Tuning a minibinder against a MarR family regulator

The starting design is an 86-residue minibinder that lays a five-stranded sheet against its target, a MarR family transcriptional regulator from Pseudomonadota (possibly just one domain of it).

Target sequence: MFTVQRIYAYRPDPEQTAVFIDRLYPRGIRKEVFATALWLKDITPSANLRRWYHENPAEHFDGFVSRYHEELHGDTEQTAIRQLLELERQHGSILLLTAVKDPHHSHVSALEQFLGTSFEYRD

Starting binder sequence: GFSYHYEDGKGNFFFVFEDKGNVYVTVDRDHKKHAPLIKKLAEEQLKKMPPEIRKQAEEALEKMPGYEHMVMQVTPNEVEVEFSND

This is the structural model for those sequences.
Amino acid sequence: MFTVQRIYAYRPDPEQTAVFIDRLYPRGIRKEVFATALWLKDITPSANLRRWYHENPAEHFDGFVSRYHEELHGDTEQTAIRQLLELERQHGSILLLTAVKDPHHSHVSALEQFLGTSFEYRD
Amino acid sequence: GFSYHYEDGKGNFFFVFEDKGNVYVTVDRDHKKHAPLIKKLAEEQLKKMPPEIRKQAEEALEKMPGYEHMVMQVTPNEVEVEFSND
């Protein structure tokens, strides 16, 4: 089971496996807090794709989702996906952390769609 | 690794750190008065970067006061930076 939470509401819990799924280090998060989560950078959209998307987010979002899904078929990204799924199998529940303001319309929801599973979104 | 953190309880924040050879700079709100310190701390950590990477990172630091927020990540191979305003 995957639960999505904004990292700004995150409280570290040694019994909760937390995985950060953004490409950039989150603004305002102390190193000690961030270190409690696994930074799975290889599952994230490429820097080039992110720059293209941000040039015109409203018009580029559908293309961003399609191109991100293409990237997720890559060897590096598939290794990260297998790592994420193995963590879920081992721990039963994974907390996915993001700094994105609207996870429902982002790379987070695009990843959810690609994996073919439902994320539970909090806060 | 090096680490310097500033927070003033009014929501102003900046953070400069080095970890495993990578340099991270985050800047959030009202940082203009701290810009000289942020640049000094970041540039010290950037000295060991390849010249082209260091130059790109320093150019981003010069633009920093023109925005409310910046996130910059520097490796020996690339500079990733994002500026924004609320």
């Amino acid at each position: 089971m995957f639960t999505v939470q904004r990292i700004y509401a995150y409280r570290p819990d040694p019994e909760q496996t937390a995985v950060f799924i953004d490409r950039l280090y989150p603004r305002g998060i102390r190193k000690e807090v961030f270190a409690t989560a696994l930074w799975l950078k290889d599952i994230t959209p490429s820097a080039n794709l992110r720059r293209w998307y941000h040039e015109n987010p409203a018009e580029h979002f559908d293309g961003f989702v399609s191109r991100y899904h293409e990237e997720l078929h890559g060897d590096t990204e598939q290794t990260a996906i297998r790592q994420l799924l193995e963590l879920e199998r081992q721990h039963g529940s994974i907390l996915l952390l993001t700094a994105v303001k609207d996870p429902h319309h982002s790379h987070v929801s695009a990843l959810e769609q690609f994996l073919g599973t439902s994320f539970e979104y909090r806060d | 690794g090096f680490s310097y953190h500033y927070e003033d309880g009014k929501g102003n924040f900046f953070f400069v750190f080095e970890d495993k050879g990578n340099v991270y700079v985050t800047v959030d709100r009202d940082h203009k008065k701290h810009a000289p310190l942020i640049k000094k701390l970041a540039e010290e950590q950037l000295k060991k970067m390849p010249p082209e990477i260091r130059k790109q990172a320093e150019e981003a630091l010069e633009k920093m006061p023109g925005y409310e927020h910046m996130v910059m990540q520097v490796t020996p191979n690339e500079v990733e930076v994002e500026f924004s305003n609320d």

The sheet mainly meets a target loop running from Arg23 to Lys31. The binder's Phe15, Phe17 and Tyr24 gather around the target's Tyr25, while its Val71 and Gln73 lie against the target's Leu24. Binder glutamates form salt bridges with the target's Arg23, Arg30 and Arg50.

All structures and binding effects here are computed predictions, not measurements. Each variant mutates the reference, meaning the best binder so far, and is compared with it.

1. p.Glu7Gln + p.Glu18Thr + p.Tyr24Ile + p.Glu80Arg. Glu7 and Glu80 form salt bridges with the target's Arg30 and Arg23, Tyr24 rests on its Tyr25 and Trp39, and Glu18 grazes its Lys31. The variant comes out far behind in the prediction, with no reliable pose. Removing acids and adding an arginine beside a basic surface is a plausible cause, as is losing the aromatic ring, but the effects cannot be separated.

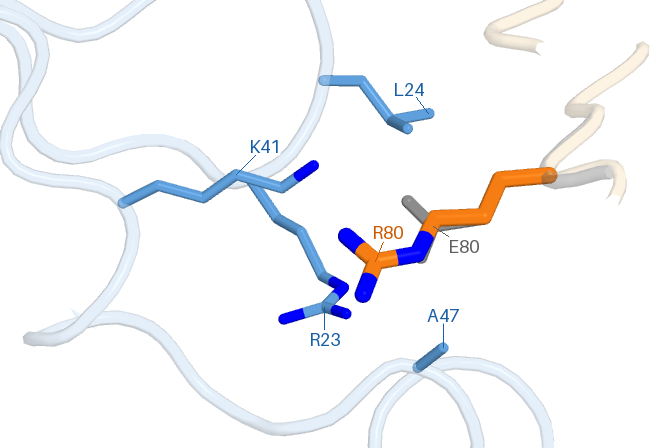
Binder p.Glu80Arg, with the variant laid onto the earlier design's pose, near target Arg23, Leu24, Lys41 and Ala47 (in close-ups, old side chains are gray, new ones orange and target residues blue). In every panel, a dashed line is a polar contact in that particular model; the discussion ignores those that don't recur across predictions.

2. p.Glu78Leu. Glu78, on strand 5, pairs with the target's Arg23. The mutation is predicted to be tolerated, with no gain, so the reference stays. Leucine only brushes the target's Arg23 and Ala47. The salt bridge may be dispensable because the binder's Glu80 pairs with the same arginine.

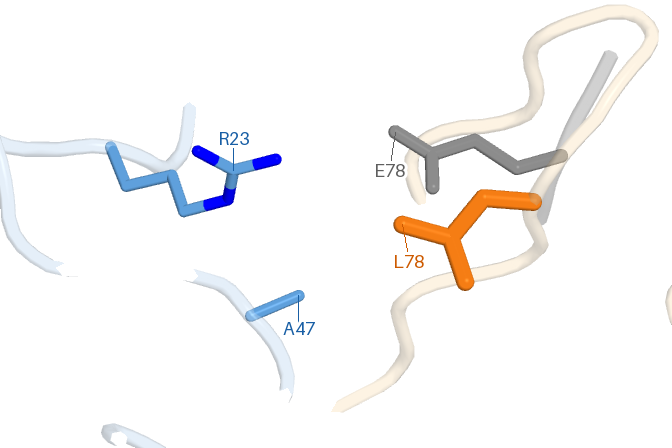
Binder p.Glu78Leu beside target Arg23 and Ala47.

3. p.Glu7Arg. This reverses the charge of the strand 1 residue that pairs with the target's Arg30. The modelled interaction gets weaker, and no pose can be trusted. Presumably an attraction has become a repulsion, with nothing to compensate.

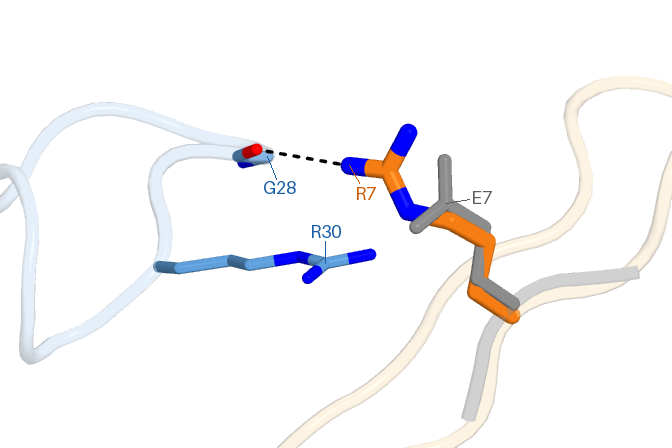
Binder p.Glu7Arg with target Gly28 and Arg30.

4. p.Phe15Leu. Phe15, on strand 2, sits against the target's Tyr25, Arg30 and Lys31. The mutation is predicted to strengthen binding greatly, and this variant becomes the reference. Leucine itself keeps only the Tyr25 contact, but the binder's Phe13 now reaches the target's Ile29 and Arg30, and its Thr26 meets the target's Tyr25. A smaller hydrophobic side chain probably lets the loop settle closer to the sheet.

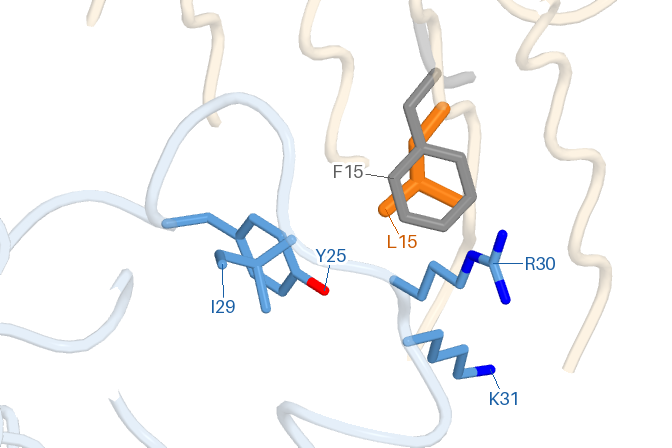
Binder p.Phe15Leu among target Tyr25, Ile29, Arg30 and Lys31.

5. p.Glu7Lys. Glu7 still holds its salt bridge to the target's Arg30 in the new reference. The mutation is predicted to be very damaging. Lysine finds no lasting contact with the target, which suggests that giving up this acid, with no replacement nearby, is costly.

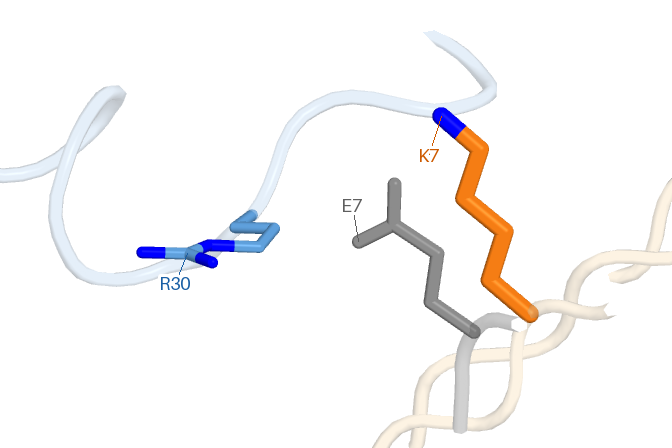
Binder p.Glu7Lys and target Arg30.

6. p.His5Glu. His5, two places along the same strand, lies against the target's Arg30. The variant comes out level in the prediction and is not kept. Glutamate retains that contact, adds a salt bridge to Arg30 and hydrogen-bonds to the backbone of the target's Lys31, which the binder's Leu15 now touches too. A second acid may add little while the binder's Glu7 already serves this arginine.

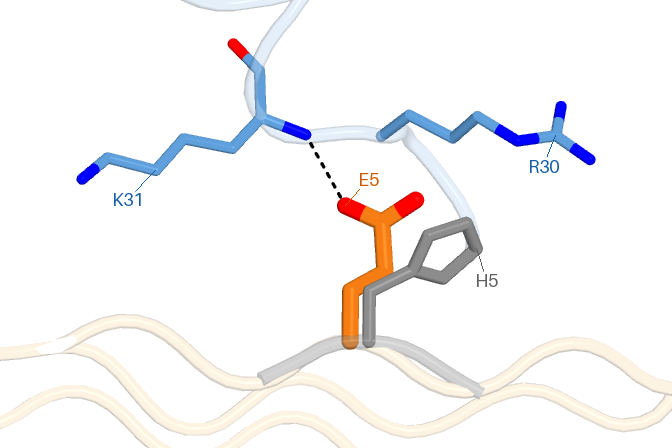
Binder p.His5Glu with target Arg30 and Lys31.

7. p.Tyr4Glu + p.His5Glu + p.Glu7Lys + p.Gly66Lys. His5 and Glu7 both engage the target's Arg30, while Tyr4 and Gly66 have no lasting target contact. The variant comes out ahead in the prediction, and all four mutations enter the reference. Glu5 supplies the salt bridge to Arg30, and Lys7 lies along that arginine despite their like charges, hydrogen-bonding to the backbone of the target's Gly28. The binder's Asp28 also bonds to that backbone, and its Asp86 pairs with the target's Arg27, although its Val71 loses touch with Arg27. Glu5 likely takes over the acid's job and makes room for a lysine that fares badly alone. Glu4 and Lys66 remain off the interface, but a contribution from them cannot be excluded.

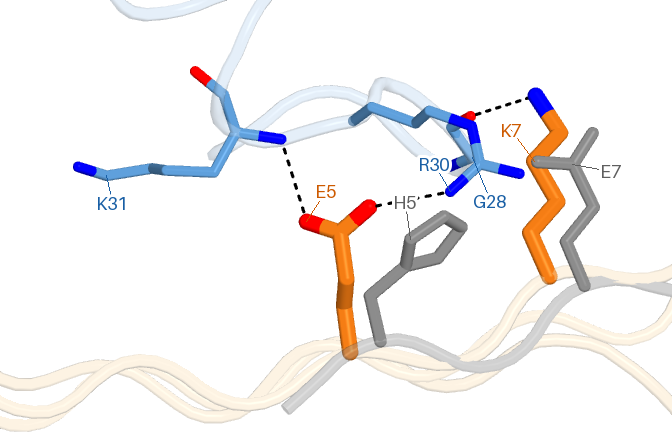
Binder p.Glu7Lys and p.His5Glu with target Gly28, Arg30 and Lys31.

8. p.Phe17Gln. The ring of Phe17, on strand 2, contacts the target's Tyr25 and Lys31. This mutation is predicted to weaken binding. Glutamine scarcely reaches Lys31, and the binder's Thr26 loses Tyr25, though its Ser3 picks up Lys31. A flexible amide is probably a poor substitute for a broad ring against the lysine's hydrocarbon stem.

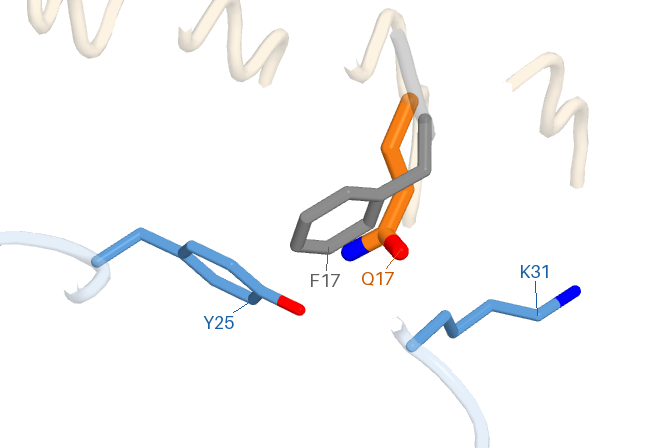
Binder p.Phe17Gln near target Tyr25 and Lys31.

9. p.Asp19Glu + p.His31Tyr + p.Met49Phe + p.Glu68Arg. None of these binder positions has a persistent target contact. The combination is predicted to be advantageous and becomes the reference. Glu19 just grazes the target's Lys31, Arg68 approaches the like-charged target Arg27, and Tyr31 and Phe49 stay clear. Hydrogen bonds from the binder's Asp28 and His69 to the target loop disappear. These contacts do not explain the gain, and no single mutation can be credited.

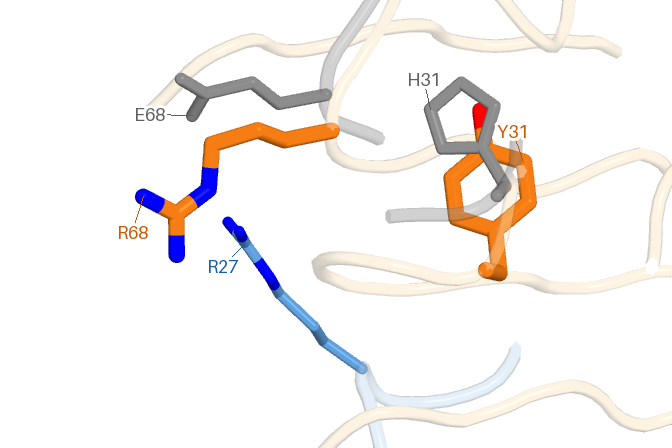
Binder p.Glu68Arg and p.His31Tyr, with target Arg27.

10. p.Leu15Gln + p.Thr26Arg + p.Gln73Met + p.Glu78Ser. Leu15 and Thr26 both touch the target's Tyr25, and Glu78 pairs with its Arg23. Gln73 hydrogen-bonds to the target backbone at Arg23 and Tyr25 while resting on Leu24 and Trp39. The modelled interaction gets much weaker, leaving no dependable pose. Likely causes include polar or charged groups crowding Tyr25 and a methionine that cannot make the amide's hydrogen bonds. Position 78 is a lesser suspect, having already tolerated the loss of its charge.

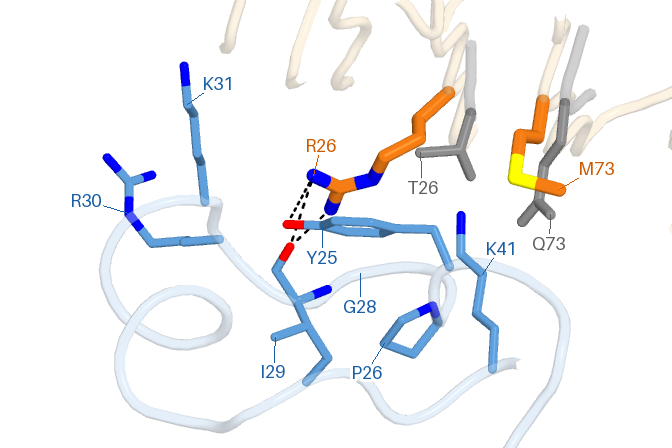
Binder p.Gln73Met and p.Thr26Arg with target Tyr25, Pro26, Gly28, Ile29, Arg30, Lys31 and Lys41.

11. p.Asp28Gln + p.His69Asp + p.Gln73Glu + p.Asp86Glu. Asp28 forms a salt bridge with the target's Arg27, which His69 leans on and Asp86 lightly touches, while Gln73 holds the loop's backbone. In the prediction, this variant falls far behind. Asp69 takes up the bridge to Arg27, while Gln28 and Glu86 make only glancing contacts. Glu73 gives up the backbone bonds and pairs with the target's Lys41 instead. A carboxylate cannot donate hydrogen bonds as an amide does, so this may be a poor trade, though the other mutations could share the blame.

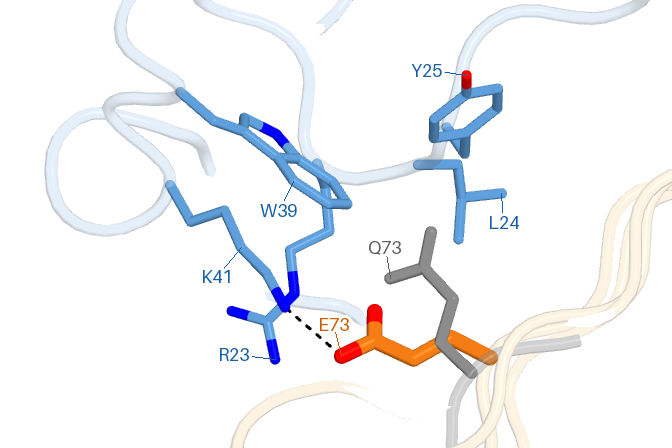
Binder p.Gln73Glu with target Arg23, Leu24, Tyr25, Trp39 and Lys41.

12. p.Phe13Trp. Phe13, on strand 2, covers the target's Gly28, Ile29 and Arg30. Predicted binding is essentially unchanged, and the reference stands. The larger ring shifts to the target's Tyr25, Arg27 and Gly28, and the binder's Glu5 loses its salt bridge to Arg30. The new packing may roughly offset what is lost.

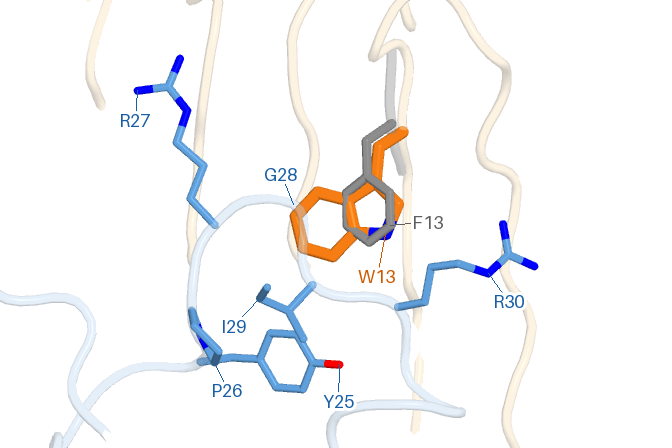
Binder p.Phe13Trp along the target loop from Tyr25 to Arg30.

13. p.Phe17Tyr. This adds a hydroxyl to the ring that contacts the target's Tyr25 and Lys31. It is predicted to be tolerated, but brings no advantage and is not adopted. Tyrosine stays on Lys31 and lets go of Tyr25. Taken with the glutamine variant, this suggests that a ring against the lysine matters more than the Tyr25 contact.

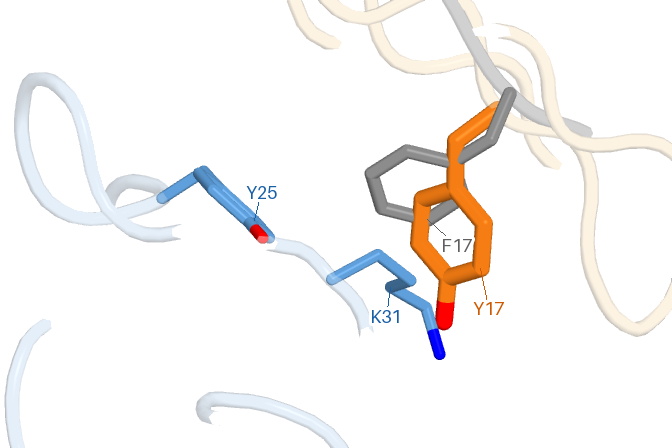
Binder p.Phe17Tyr near target Tyr25 and Lys31.

14. p.Asp86Phe. The binder's last residue only skims the target's Arg27. The modelled interaction is about as strong as before, so the reference keeps aspartate. Phe86 hydrogen-bonds to Arg27 through its backbone, which suggests that the side chain matters little here.

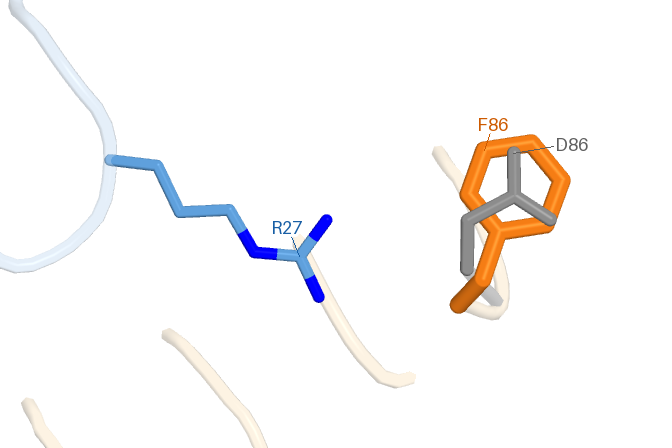
Binder p.Asp86Phe beside target Arg27.

15. p.Glu82Gln. Glu82, on strand 5, rests on the target's Leu24 and forms a salt bridge with its Arg50. The prediction puts this variant level with the reference, which is retained. Glutamine keeps the Leu24 contact and hydrogen-bonds to Arg50, so a neutral polar group of the same shape seems sufficient.

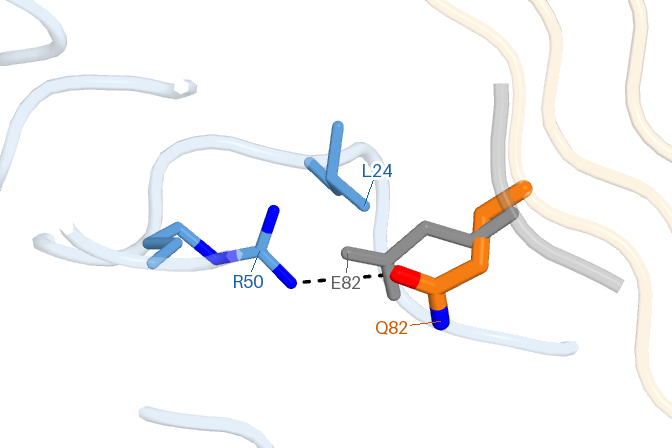
Binder p.Glu82Gln with target Leu24 and Arg50.

16. p.Lys7Glu + p.Leu15Met + p.Leu37Glu + p.Gln73Asn. Lys7 bonds to the target's Gly28 and Arg30, Leu15 touches its Tyr25 and Lys31, and Gln73 holds its backbone at Arg23 and Tyr25. Leu37 lies in helix 1, off the interface. Together the mutations are predicted to weaken binding severely. Glu7 regains its salt bridge and Met15 keeps leucine's partners, but the shorter Asn73 loses the target's Tyr25 backbone and Trp39. The binder's Asp28 also parts from the target's Arg27. Reduced reach at position 73 is one plausible cause, and a charge at position 37 might unsettle the binder's fold.

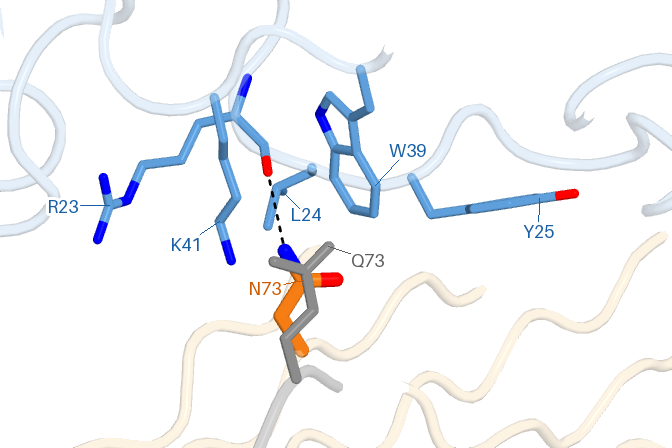
Binder p.Gln73Asn with target Arg23, Leu24, Tyr25, Trp39 and Lys41.

The best design overall is variant 9, which also carries the mutations of variants 4 and 7. It comes out far ahead of the start in the prediction, and its interface is modelled with confidence.

Final binder sequence: GFSEEYKDGKGNFFLVFEEKGNVYVTVDRDYKKHAPLIKKLAEEQLKKFPPEIRKQAEEALEKMPKYRHMVMQVTPNEVEVEFSND

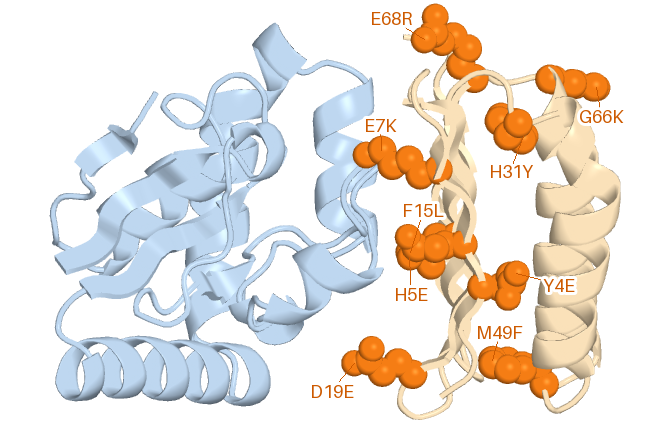
The whole final complex, with the target pale blue, the binder pale orange and side chains that differ from the start shown as orange spheres.

For this target, the predictions favor a sheet that fits closely against the loop from Arg23 to Lys31. The clearest preference is leucine over phenylalanine at binder position 15, next to the target's Tyr25, flanked by aromatic rings at positions 13 and 17. Glutamine at position 73 suits the loop's backbone and the target's Leu24 and Trp39. Every variant replacing it falls far behind in the prediction, though always alongside other mutations.

Around the target's arginines, the predictions favor an acid on strand 1 facing Arg30, with Glu5 plus Lys7 in the best design. That design also keeps binder Asp28 against target Arg27 and binder Glu80 against target Arg23, though neither is tested alone. Binder positions 78, 82 and 86 can each lose their charge at little predicted cost. The things to avoid are a base at position 7 without a neighboring acid, a small polar replacement for the ring at position 17, and trading away packing or backbone hydrogen bonds just to add salt bridges.